# A nanobody against Thermosipho africanus LexA

The target was LexA from Thermosipho africanus, a repressor of the bacterial response to DNA damage.

Target sequence: MKELTNRQKMVLDFITSYIQQNGYSPSIRDIAKHFKLTPRGAHIHVLALEKKGYITRNPKNSRSISLVKRPETVSIPVKGKISAGQGIEMFELVDEEIEIPVRMINGYGNYFALRVEGTSMIEAHIIDGDYVILKKQYRIPNGQIAAVVFDNKVTLKRFYHKNDKVELVPENSSMSPIICDAKDVKVIGKLVGVIRIY

The site comprised a loop running from Lys136 to Arg139 and a neighbouring patch where Ile88, Phe91 and Ile188 lay among charged side chains. The binder was a nanobody, numbered here sequentially rather than by an antibody scheme.

Starting sequence: EVQLVESGGGLVQPGGSLRLSCTASGMTSSNYLMGWYRQAPGNQRELAATIDSYGQTEYADSVKGRFTISRDKNTVYLQMNSLKPEDTAVYYCHLRVWVSIFTDEEYWGQGTQVTVSS

Predicted complex (target, then binder):
């Protein structure tokens, strides 16, 4: 493929992220708005990407941009450690990203990672120091592993919800389930993958 | 500023149907949980139905099979069939929407009266 300018690389990255998050491409006007360009200025960059073979599009359709090369990885934010014992704001202070294989993405949406601390999920083969990859969603099917806020802590547990009760089940037979009121639990994501780096 | 606009409701005979709608405007995210809670006189507000932005639903046992919640972008609909006098309540649109990874905001509608009487 032909080499991109820094600006063209930034535009391609924006298009890629937009499609990943939304499930449809940005329009020329979306690109112009994001980069504070005129529509003509944005269009010039889109034409350059098309000429260099990075995208295809149908000029008659404002949301027809497609990537020629499917990305092999996506970047997601790392929002700190699961059991740091700190408040929610402490997770948002971490400004780190990790690249993950695109195969870990199960549909469009917002994804993020946390570092595991502790042993509550060892029988699910999730150990201290792992990155857990999470899809941000309110509803977790029963029996799935979820990241939740309970008792002012972020924890990773197998999640069961019935009526006004939630059961948070560790994957560690030496630990006991937590049964609590659903109103006291905030689900922040469903586990979709694990990455371990030695 | 997030605003909820509710419509529908009214008086209906037992066995009848009603359709409620709620439109959210001013949201900064498309990742939400929306639905309906209801409150009969003298009772606490209780869940009727919810739907998230991925289309996943939850129903109270008392309405399962009779109520159907659905969505179209930022509008949710509650189709209420086979209505019973016990369904008489004020129905409140409820929205939770993420404003960051760990923080969401909660909003309530003004309420819509549904009355089922012979």
């Amino acid at each position: 493929m032909k080499e991109l300018t820094n600006r063209q690389k930034m535009v391609l990255d924006f298009i890629t992220s937009y499609i990943q998050q939304n499930g449809y491409s940005p329009s020329i006007r979306d690109i112009a708005k994001h980069f504070k360009l005129t529509p003509r200025g944005a269009h010039i960059h889109v034409l350059a990407l098309e000429k260099k073979g990075y995208i295809t599009r149908n000029p008659k359709n404002s949301r027809s941009i497609s990537l020629v090369k499917r990305p092999e990885t996506v970047s997601i934010p790392v929002k700190g450690k699961i059991s740091a014992g700190q408040g929610i704001e402490m997770f948002e202070l971490v400004d780190e990203e990790i690249e993950i294989p695109v195969r870990m993405i199960n549909g469009y949406g917002n994804y993020f990672a946390l570092r595991v601390e502790g042993t509550s999920m060892i029988e699910a083969h999730i150990i201290d120091g792992d990155y857990v990859i999470l899809k941000k969603q309110y509803r977790i099917p029963n029996g799935q592993i979820a990241a939740v806020v309970f008792d002012n802590k972020v924890t990773l547990k197998r999640f069961y919800h019935k009526n006004d009760k939630v059961e948070l089940v560790p994957e560690n037979s030496s630990m006991s389930p937590i049964i609590c009121d659903a109103k006291d639990v905030k689900v922040i994501g469903k586990l979709v993958g694990v990455i371990r780096i030695y | 500023e997030v605003q909820l606009v509710e419509s529908g409701g009214g008086l209906v005979q037992p066995g009848g149907s009603l359709r409620l709608s709620c439109t959210a405007s001013g949201m900064t995210s498309s990742n939400y949980l929306m639905g309906w809670y209801r409150q009969a006189p003298g009772n606490q507000r209780e869940l009727a139905a919810t739907i998230d932005s991925y289309g996943q639903t939850e129903y109270a046992d008392s309405v399962k099979g009779r109520f159907t919640i659905s969505r179209d972008k930022n509008t949710v609909y509650l189709q209420m069939n086979s209505l019973k006098p016990e369904d008489t309540a004020v129905y409140y649109c409820h929205l939770r929407v993420w404003v960051s990874i760990f923080t969401d905001e909660e909003y309530w509608g003004q309420g819509t009266q549904v009355t089922v009487s012979s």

All structures were predicted, and every effect on binding was computed from them rather than measured. Each step mutated the incumbent, the best design so far, and was compared with it.

## Around the target's Tyr138 and Glu92

The first step, L33I in CDR1, gave a predicted loss. The binder's Leu33 had rested against the target's Tyr138 and Arg139, whereas isoleucine reached only Tyr138. The binder's Val97 and Trp98 also lost contacts with that tyrosine. Moving the side chain's branch closer to the backbone probably spoiled the fit.

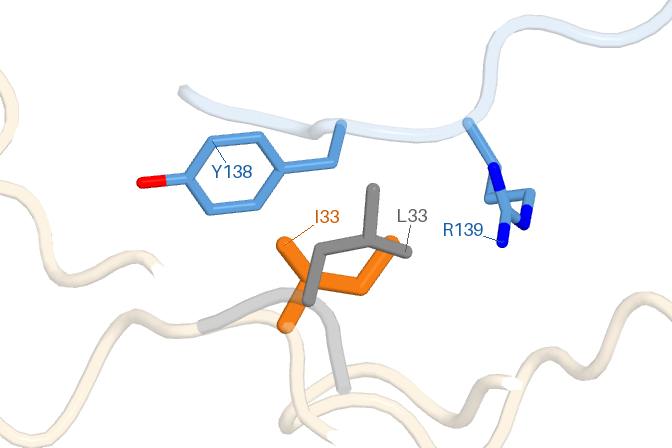
L33I beside the target's Tyr138 and Arg139, with the old side chain gray, the new one orange and target residues blue. Dashes in these pictures mark polar contacts in a single prediction; the text follows the consensus of the predictions, so the two can differ.

R96H, in CDR3, was predicted to be strongly deleterious. The binder's Arg96 had lain against the target's Tyr138, but with histidine no reliable complex emerged. A short ring may be unable to replace arginine's long, flat-tipped side chain.

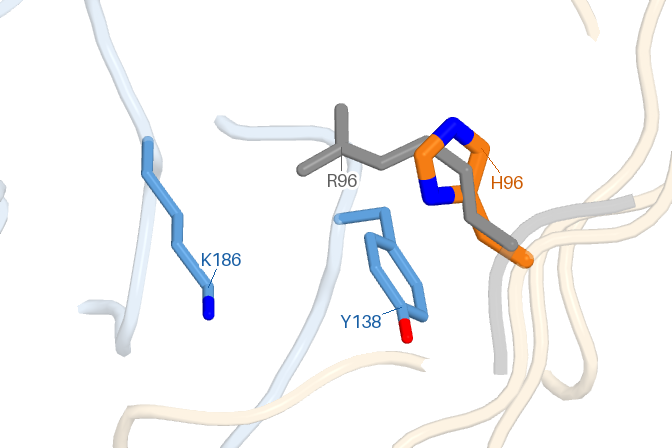
R96H with the target's Tyr138 and Lys186.

S100R, also in CDR3, ranked higher and became the incumbent. Serine had hydrogen-bonded to the target's Glu92; arginine packed against it instead. The binder's Thr103 now hydrogen-bonded to Glu92, and its Ile101 reached the target's Pro77. No salt bridge appeared, so the benefit may have come from the loop settling differently.

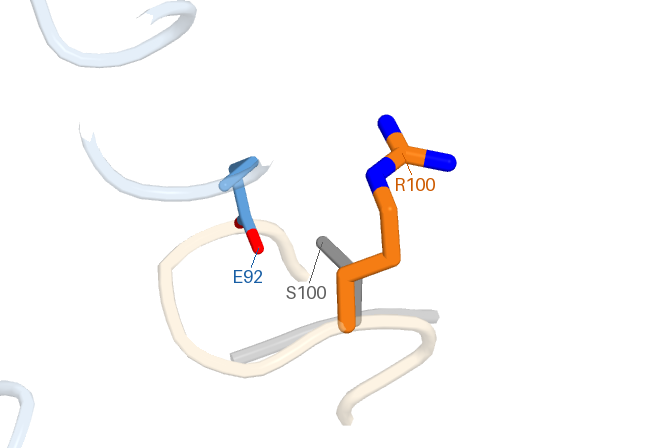
S100R next to the target's Glu92.

## The face around the target's Arg139

E58K, in CDR2, brought a large predicted loss. The binder's Glu58 had formed a salt bridge with the target's Arg139, and the lysine variant could not be placed with confidence. Repulsion between positive charges was a plausible cause.

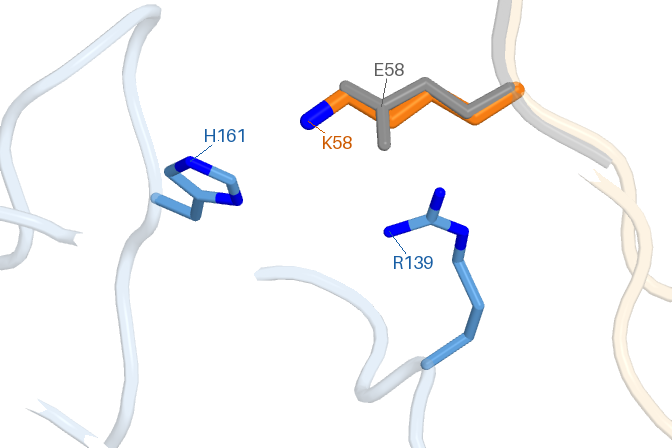
E58K overlaid on the incumbent's pose, near the target's Arg139 and His161.

Q56R, in the same loop, ranked far lower. The binder's Gln56 had packed against the target's Arg139, and replacing it left the binding mode uncertain. Here too, added positive charge probably sat badly beside the arginine.

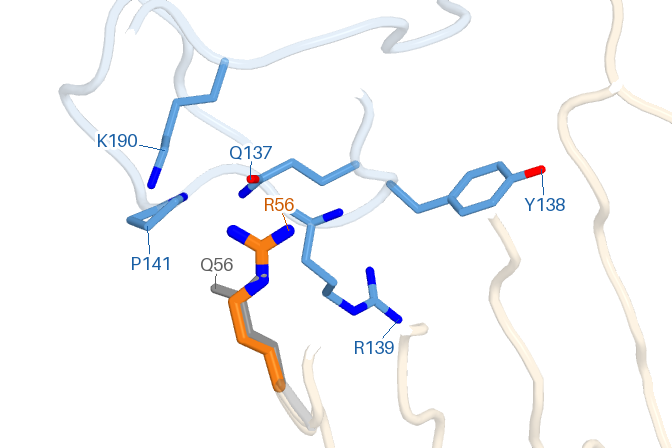
Q56R overlaid on the incumbent's pose, near the target's Gln137, Tyr138 and Arg139.

L33V+D104Y, spanning CDR1 and CDR3, was predicted to be highly deleterious. The binder's Leu33 had touched the target's Tyr138 and Arg139, while its Asp104 had hydrogen-bonded to Tyr138 and paired with Lys186. No dependable pose remained, and this step alone could not separate the two mutations.

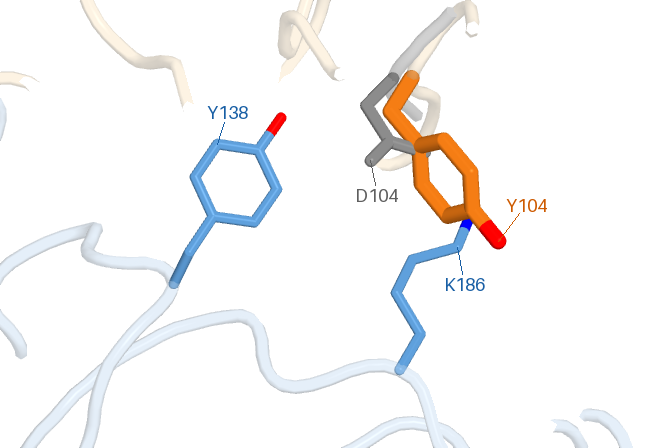
D104Y overlaid on the incumbent's pose, with the target's Tyr138 and Lys186.

With D52V in CDR2, the design ranked much lower. The binder's Asp52 had sat against the target's Arg139, and the valine variant found no convincing placement. Exchanging a small acid for a branched hydrocarbon presumably removed a favourable polar neighbour of the arginine.

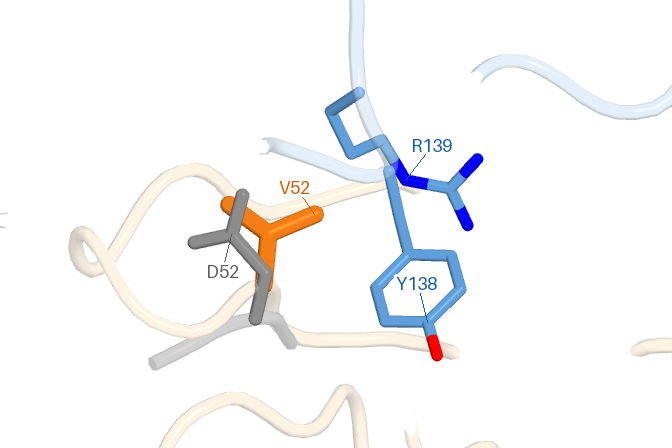
D52V overlaid on the incumbent's pose, beside the target's Tyr138 and Arg139.

E58F produced a predicted gain and was carried forward. Phenylalanine gave up glutamate's salt bridge but still packed on the target's Arg139, and it extended to His161, Lys162 and Asn163. The binder's framework residue Asp61 gained a salt bridge to Lys162 and a hydrogen bond to Asn163, while its Asp52 bonded to the backbone of Arg139. The broader interface apparently outweighed some lost CDR3 contacts. Position 58 therefore did not need an acid: an aromatic ring suited it, though lysine had not.

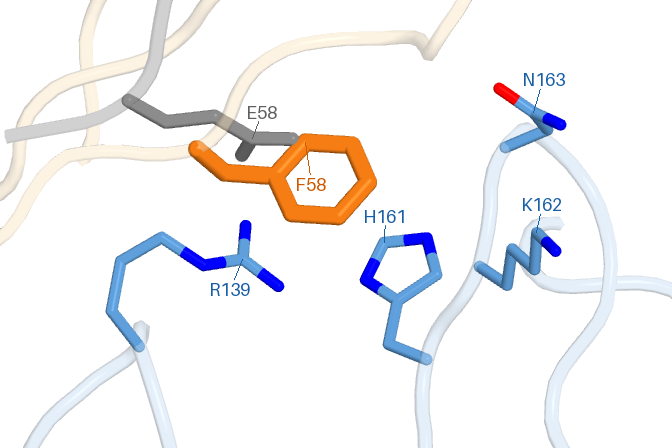
E58F among the target's Arg139, His161, Lys162 and Asn163.

## The aromatic side chains of CDR2 and CDR3

Y54L, in CDR2, led to a steep predicted loss. The binder's Tyr54 had packed on the target's Lys135 and Gln137 and hydrogen-bonded to the backbone of Lys136. Leucine, with neither ring nor hydroxyl, yielded no trustworthy complex, suggesting that hydrophobic bulk was not enough.

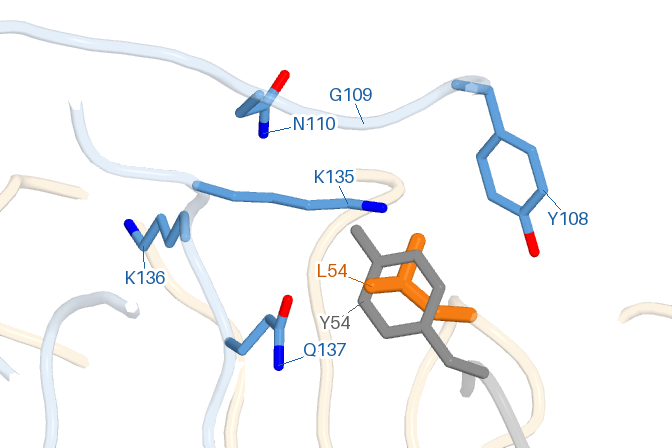
Y54L near the target's Lys135, Lys136 and Gln137.

F102Y, in CDR3, ranked far below the incumbent. The binder's Phe102 had nestled among the target's Lys79, Ile88, Phe91, Glu92, Val154 and Ile188. Tyrosine picked up Met90 but lost Lys79, Ile88, Phe91 and the backbone hydrogen bond to Glu92. This largely nonpolar pocket seemed to accommodate the extra hydroxyl poorly.

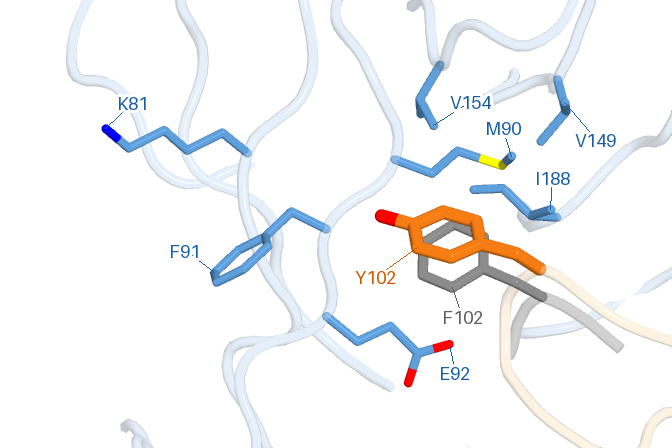
F102Y with the target's Met90, Phe91, Glu92, Val154 and Ile188.

R96Y+W98H was predicted to be severely deleterious. Both CDR3 residues had packed on the target's Tyr138, and Trp98 had also covered Asn110 and Lys136. The variant had no credible pose. Losing tryptophan's broad surface, arginine's reach or both could have been responsible.

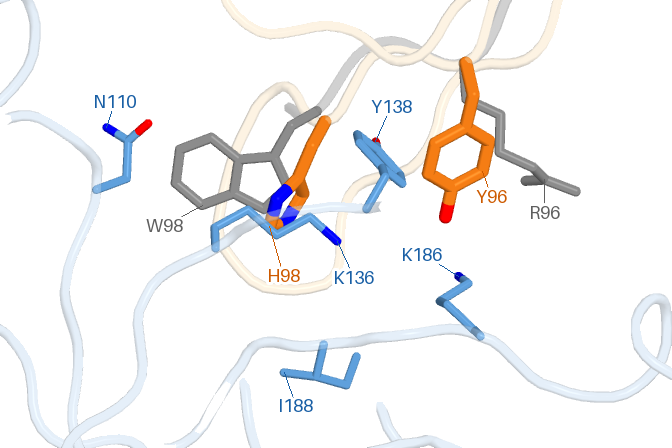
R96Y+W98H overlaid on the incumbent's pose, near the target's Asn110, Lys136 and Tyr138.

## The flanks of the target's Tyr138

L33V, this time alone, gave a large predicted loss. Leucine's packing on the target's Tyr138 and Arg139 gave way to an unresolved binding mode. Valine branches early like isoleucine and is smaller still, so both results pointed to a need for leucine's shape. This mutation might have sufficed to sink the earlier pairing with D104Y.

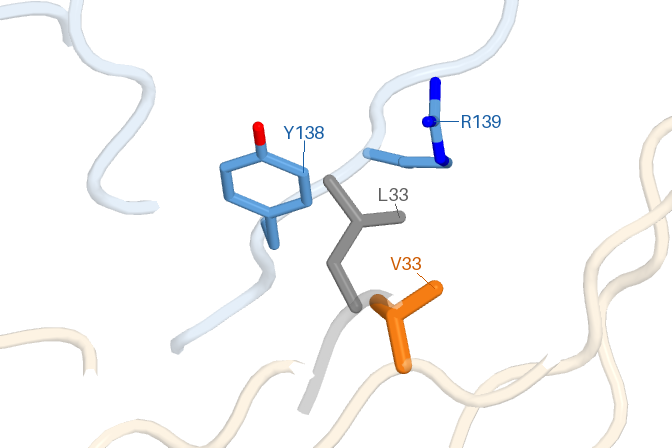
L33V beside the target's Tyr138 and Arg139.

D104E ranked far lower. The binder's Asp104 had hydrogen-bonded to the target's Tyr138. With glutamate the nanobody adopted another pose, in which the new side chain paired with the target's Lys157 and touched Met175. Keeping the charge did not preserve the arrangement, which suggested that length mattered.

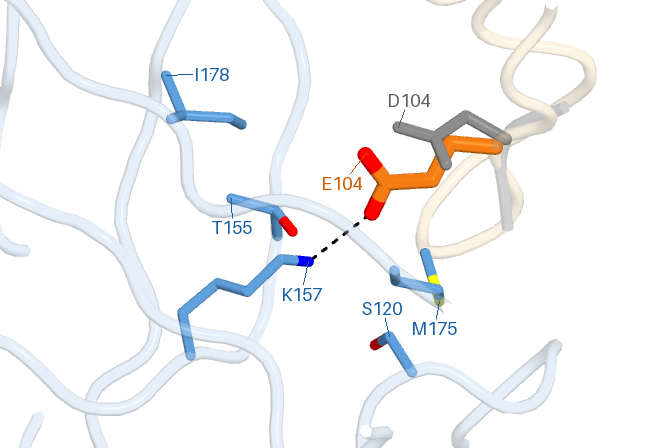
D104E with the target's Lys157 and Met175, in a superposition of the two binders.

For D104I, the prediction was again a heavy loss. Isoleucine could not make aspartate's side-chain hydrogen bond to the target's Tyr138, and the model settled on no firm pose. Together with glutamate, this implied a preference for a short polar group.

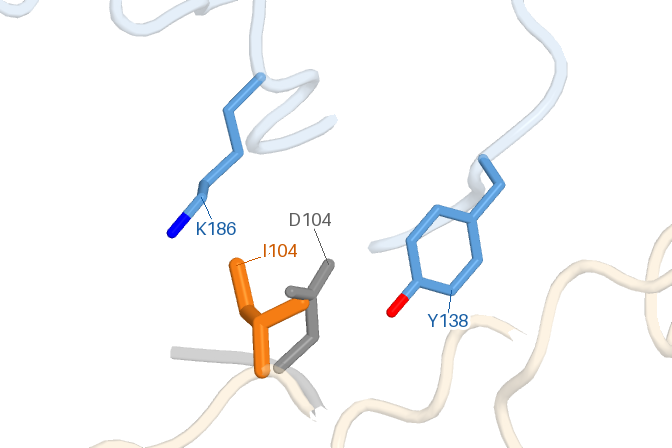
D104I overlaid on the incumbent's pose, with the target's Tyr138 and Lys186.

## The Phe91 pocket and the Lys135–Arg139 stretch

F102E was predicted to be strongly deleterious. The ring that had packed against the target's Ile88, Phe91 and Ile188 was gone, and no reliable complex formed. Burying a carboxylate among those side chains, close to the target's Glu92, would probably be costly.

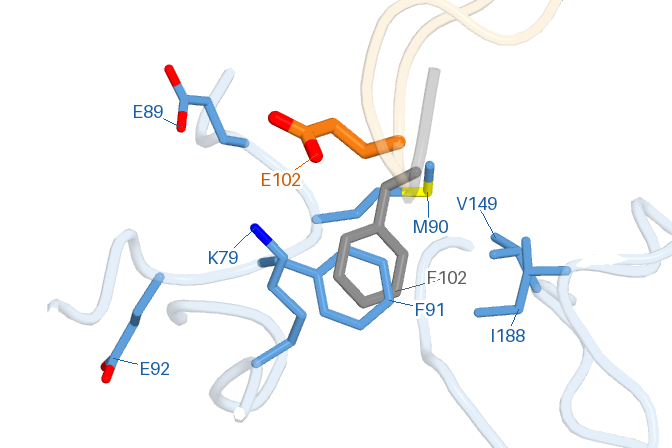
F102E near the target's Phe91, Glu92 and Ile188.

Y54F ranked much lower. Phenylalanine kept the packing on the target's Lys135 and Gln137 but lost the hydrogen bond to the backbone of Lys136. Farther away, the binder's Phe58 and Asp61 both let go of the target's Lys162. As leucine had also fared badly, the hydroxyl appeared to help position this incumbent.

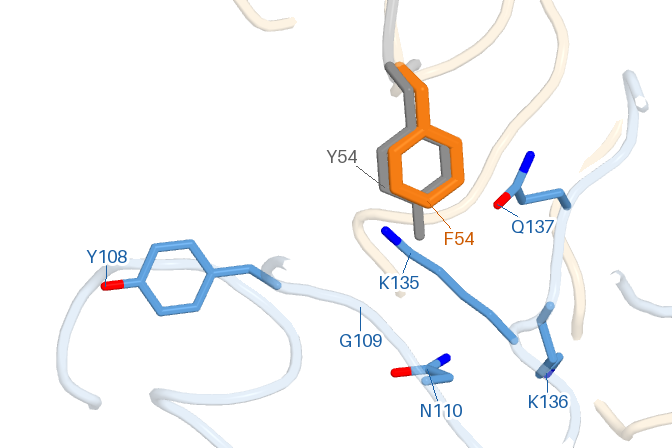
Y54F near the target's Lys135, Lys136 and Gln137.

Y32H+T50Q, in CDR1 and CDR2, was predicted to be beneficial and became the incumbent. The binder's residue 32 only grazed the target's Tyr138, before and after. Its Thr50 had by now scarcely reached the target's Arg139, whereas the longer Gln50 packed against it and hydrogen-bonded to it. The binder's Gln56 also gained contact with the target's Pro141.

The contacts made Gln50 the likelier contributor, but neither mutation was tested alone. The binder's Phe58 lost touch with Lys162, and its Tyr54 lost the bond to Lys136, so that bond was not indispensable in every setting.

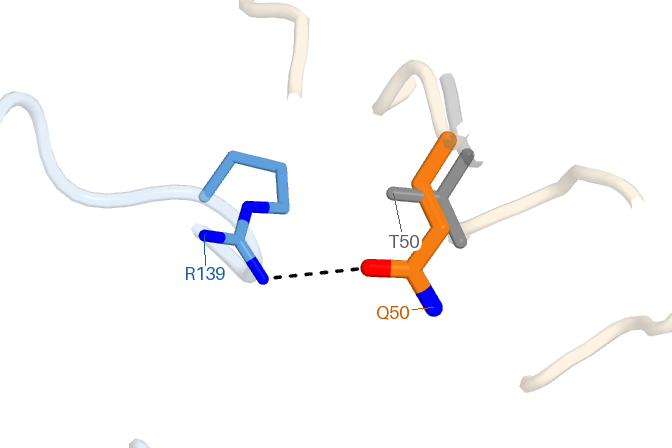
T50Q beside the target's Arg139.

F102I caused a large predicted loss. Phenylalanine had filled the pocket lined by the target's Ile88, Phe91, Val149, Val154 and Ile188. In the variant's altered pose, isoleucine lay against Val116, Val154, Thr155 and Leu156. With tyrosine and glutamate also disfavoured, the pocket seemed to select for both ring shape and nonpolar character.

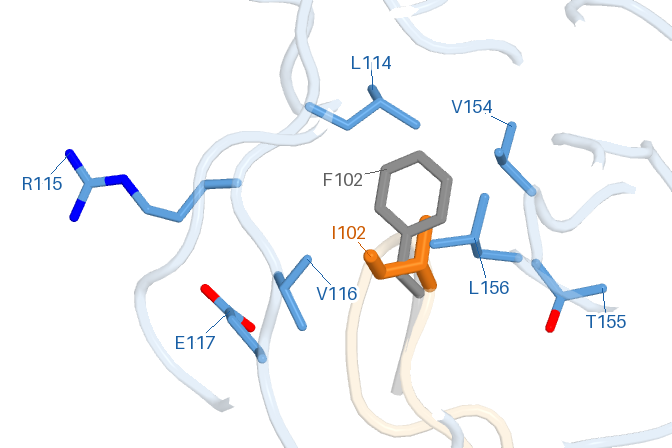
F102I with the target's Val116, Val154, Thr155 and Leu156, in a superposition of the two binders.

## The interface as a whole

The best design carried Y32H+T50Q+E58F+S100R. It ranked far above the start, with a confidently predicted interface.

Final sequence: EVQLVESGGGLVQPGGSLRLSCTASGMTSSNHLMGWYRQAPGNQRELAAQIDSYGQTFYADSVKGRFTISRDKNTVYLQMNSLKPEDTAVYYCHLRVWVRIFTDEEYWGQGTQVTVSS

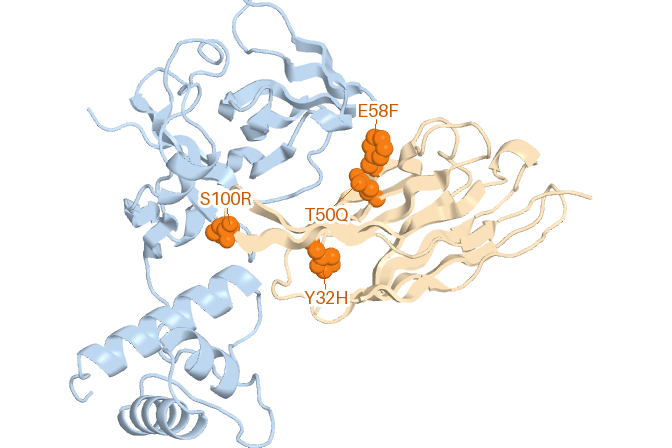
The final complex, with the target pale blue, the binder pale orange and the side chains that differ from the start as orange spheres.

The predictions favoured a binder that gripped the target's Tyr138–Arg139 loop while placing Phe102 in the pocket beside the target's Phe91. Around Tyr138, they favoured the binder's Leu33, Arg96 and short, polar Asp104. Trp98 also packed there, though it was never mutated alone, and Tyr54 was preferred over the target's Lys135 and Gln137.

Around the target's Arg139, the preferred binder residues were acidic Asp52, neutral Gln56 and aromatic Phe58, with Gln50 favoured alongside His32. The binder's Asp61 extended the interface to the target's Lys162 and Asn163. Arginine was preferred to serine at binder position 100, although it made no clear contact in the final model.

The predictions argued against positive charge at binder positions 56 and 58, early-branching side chains at 33 and 52, and even conservative-looking replacements of Tyr54, Phe102 or Asp104.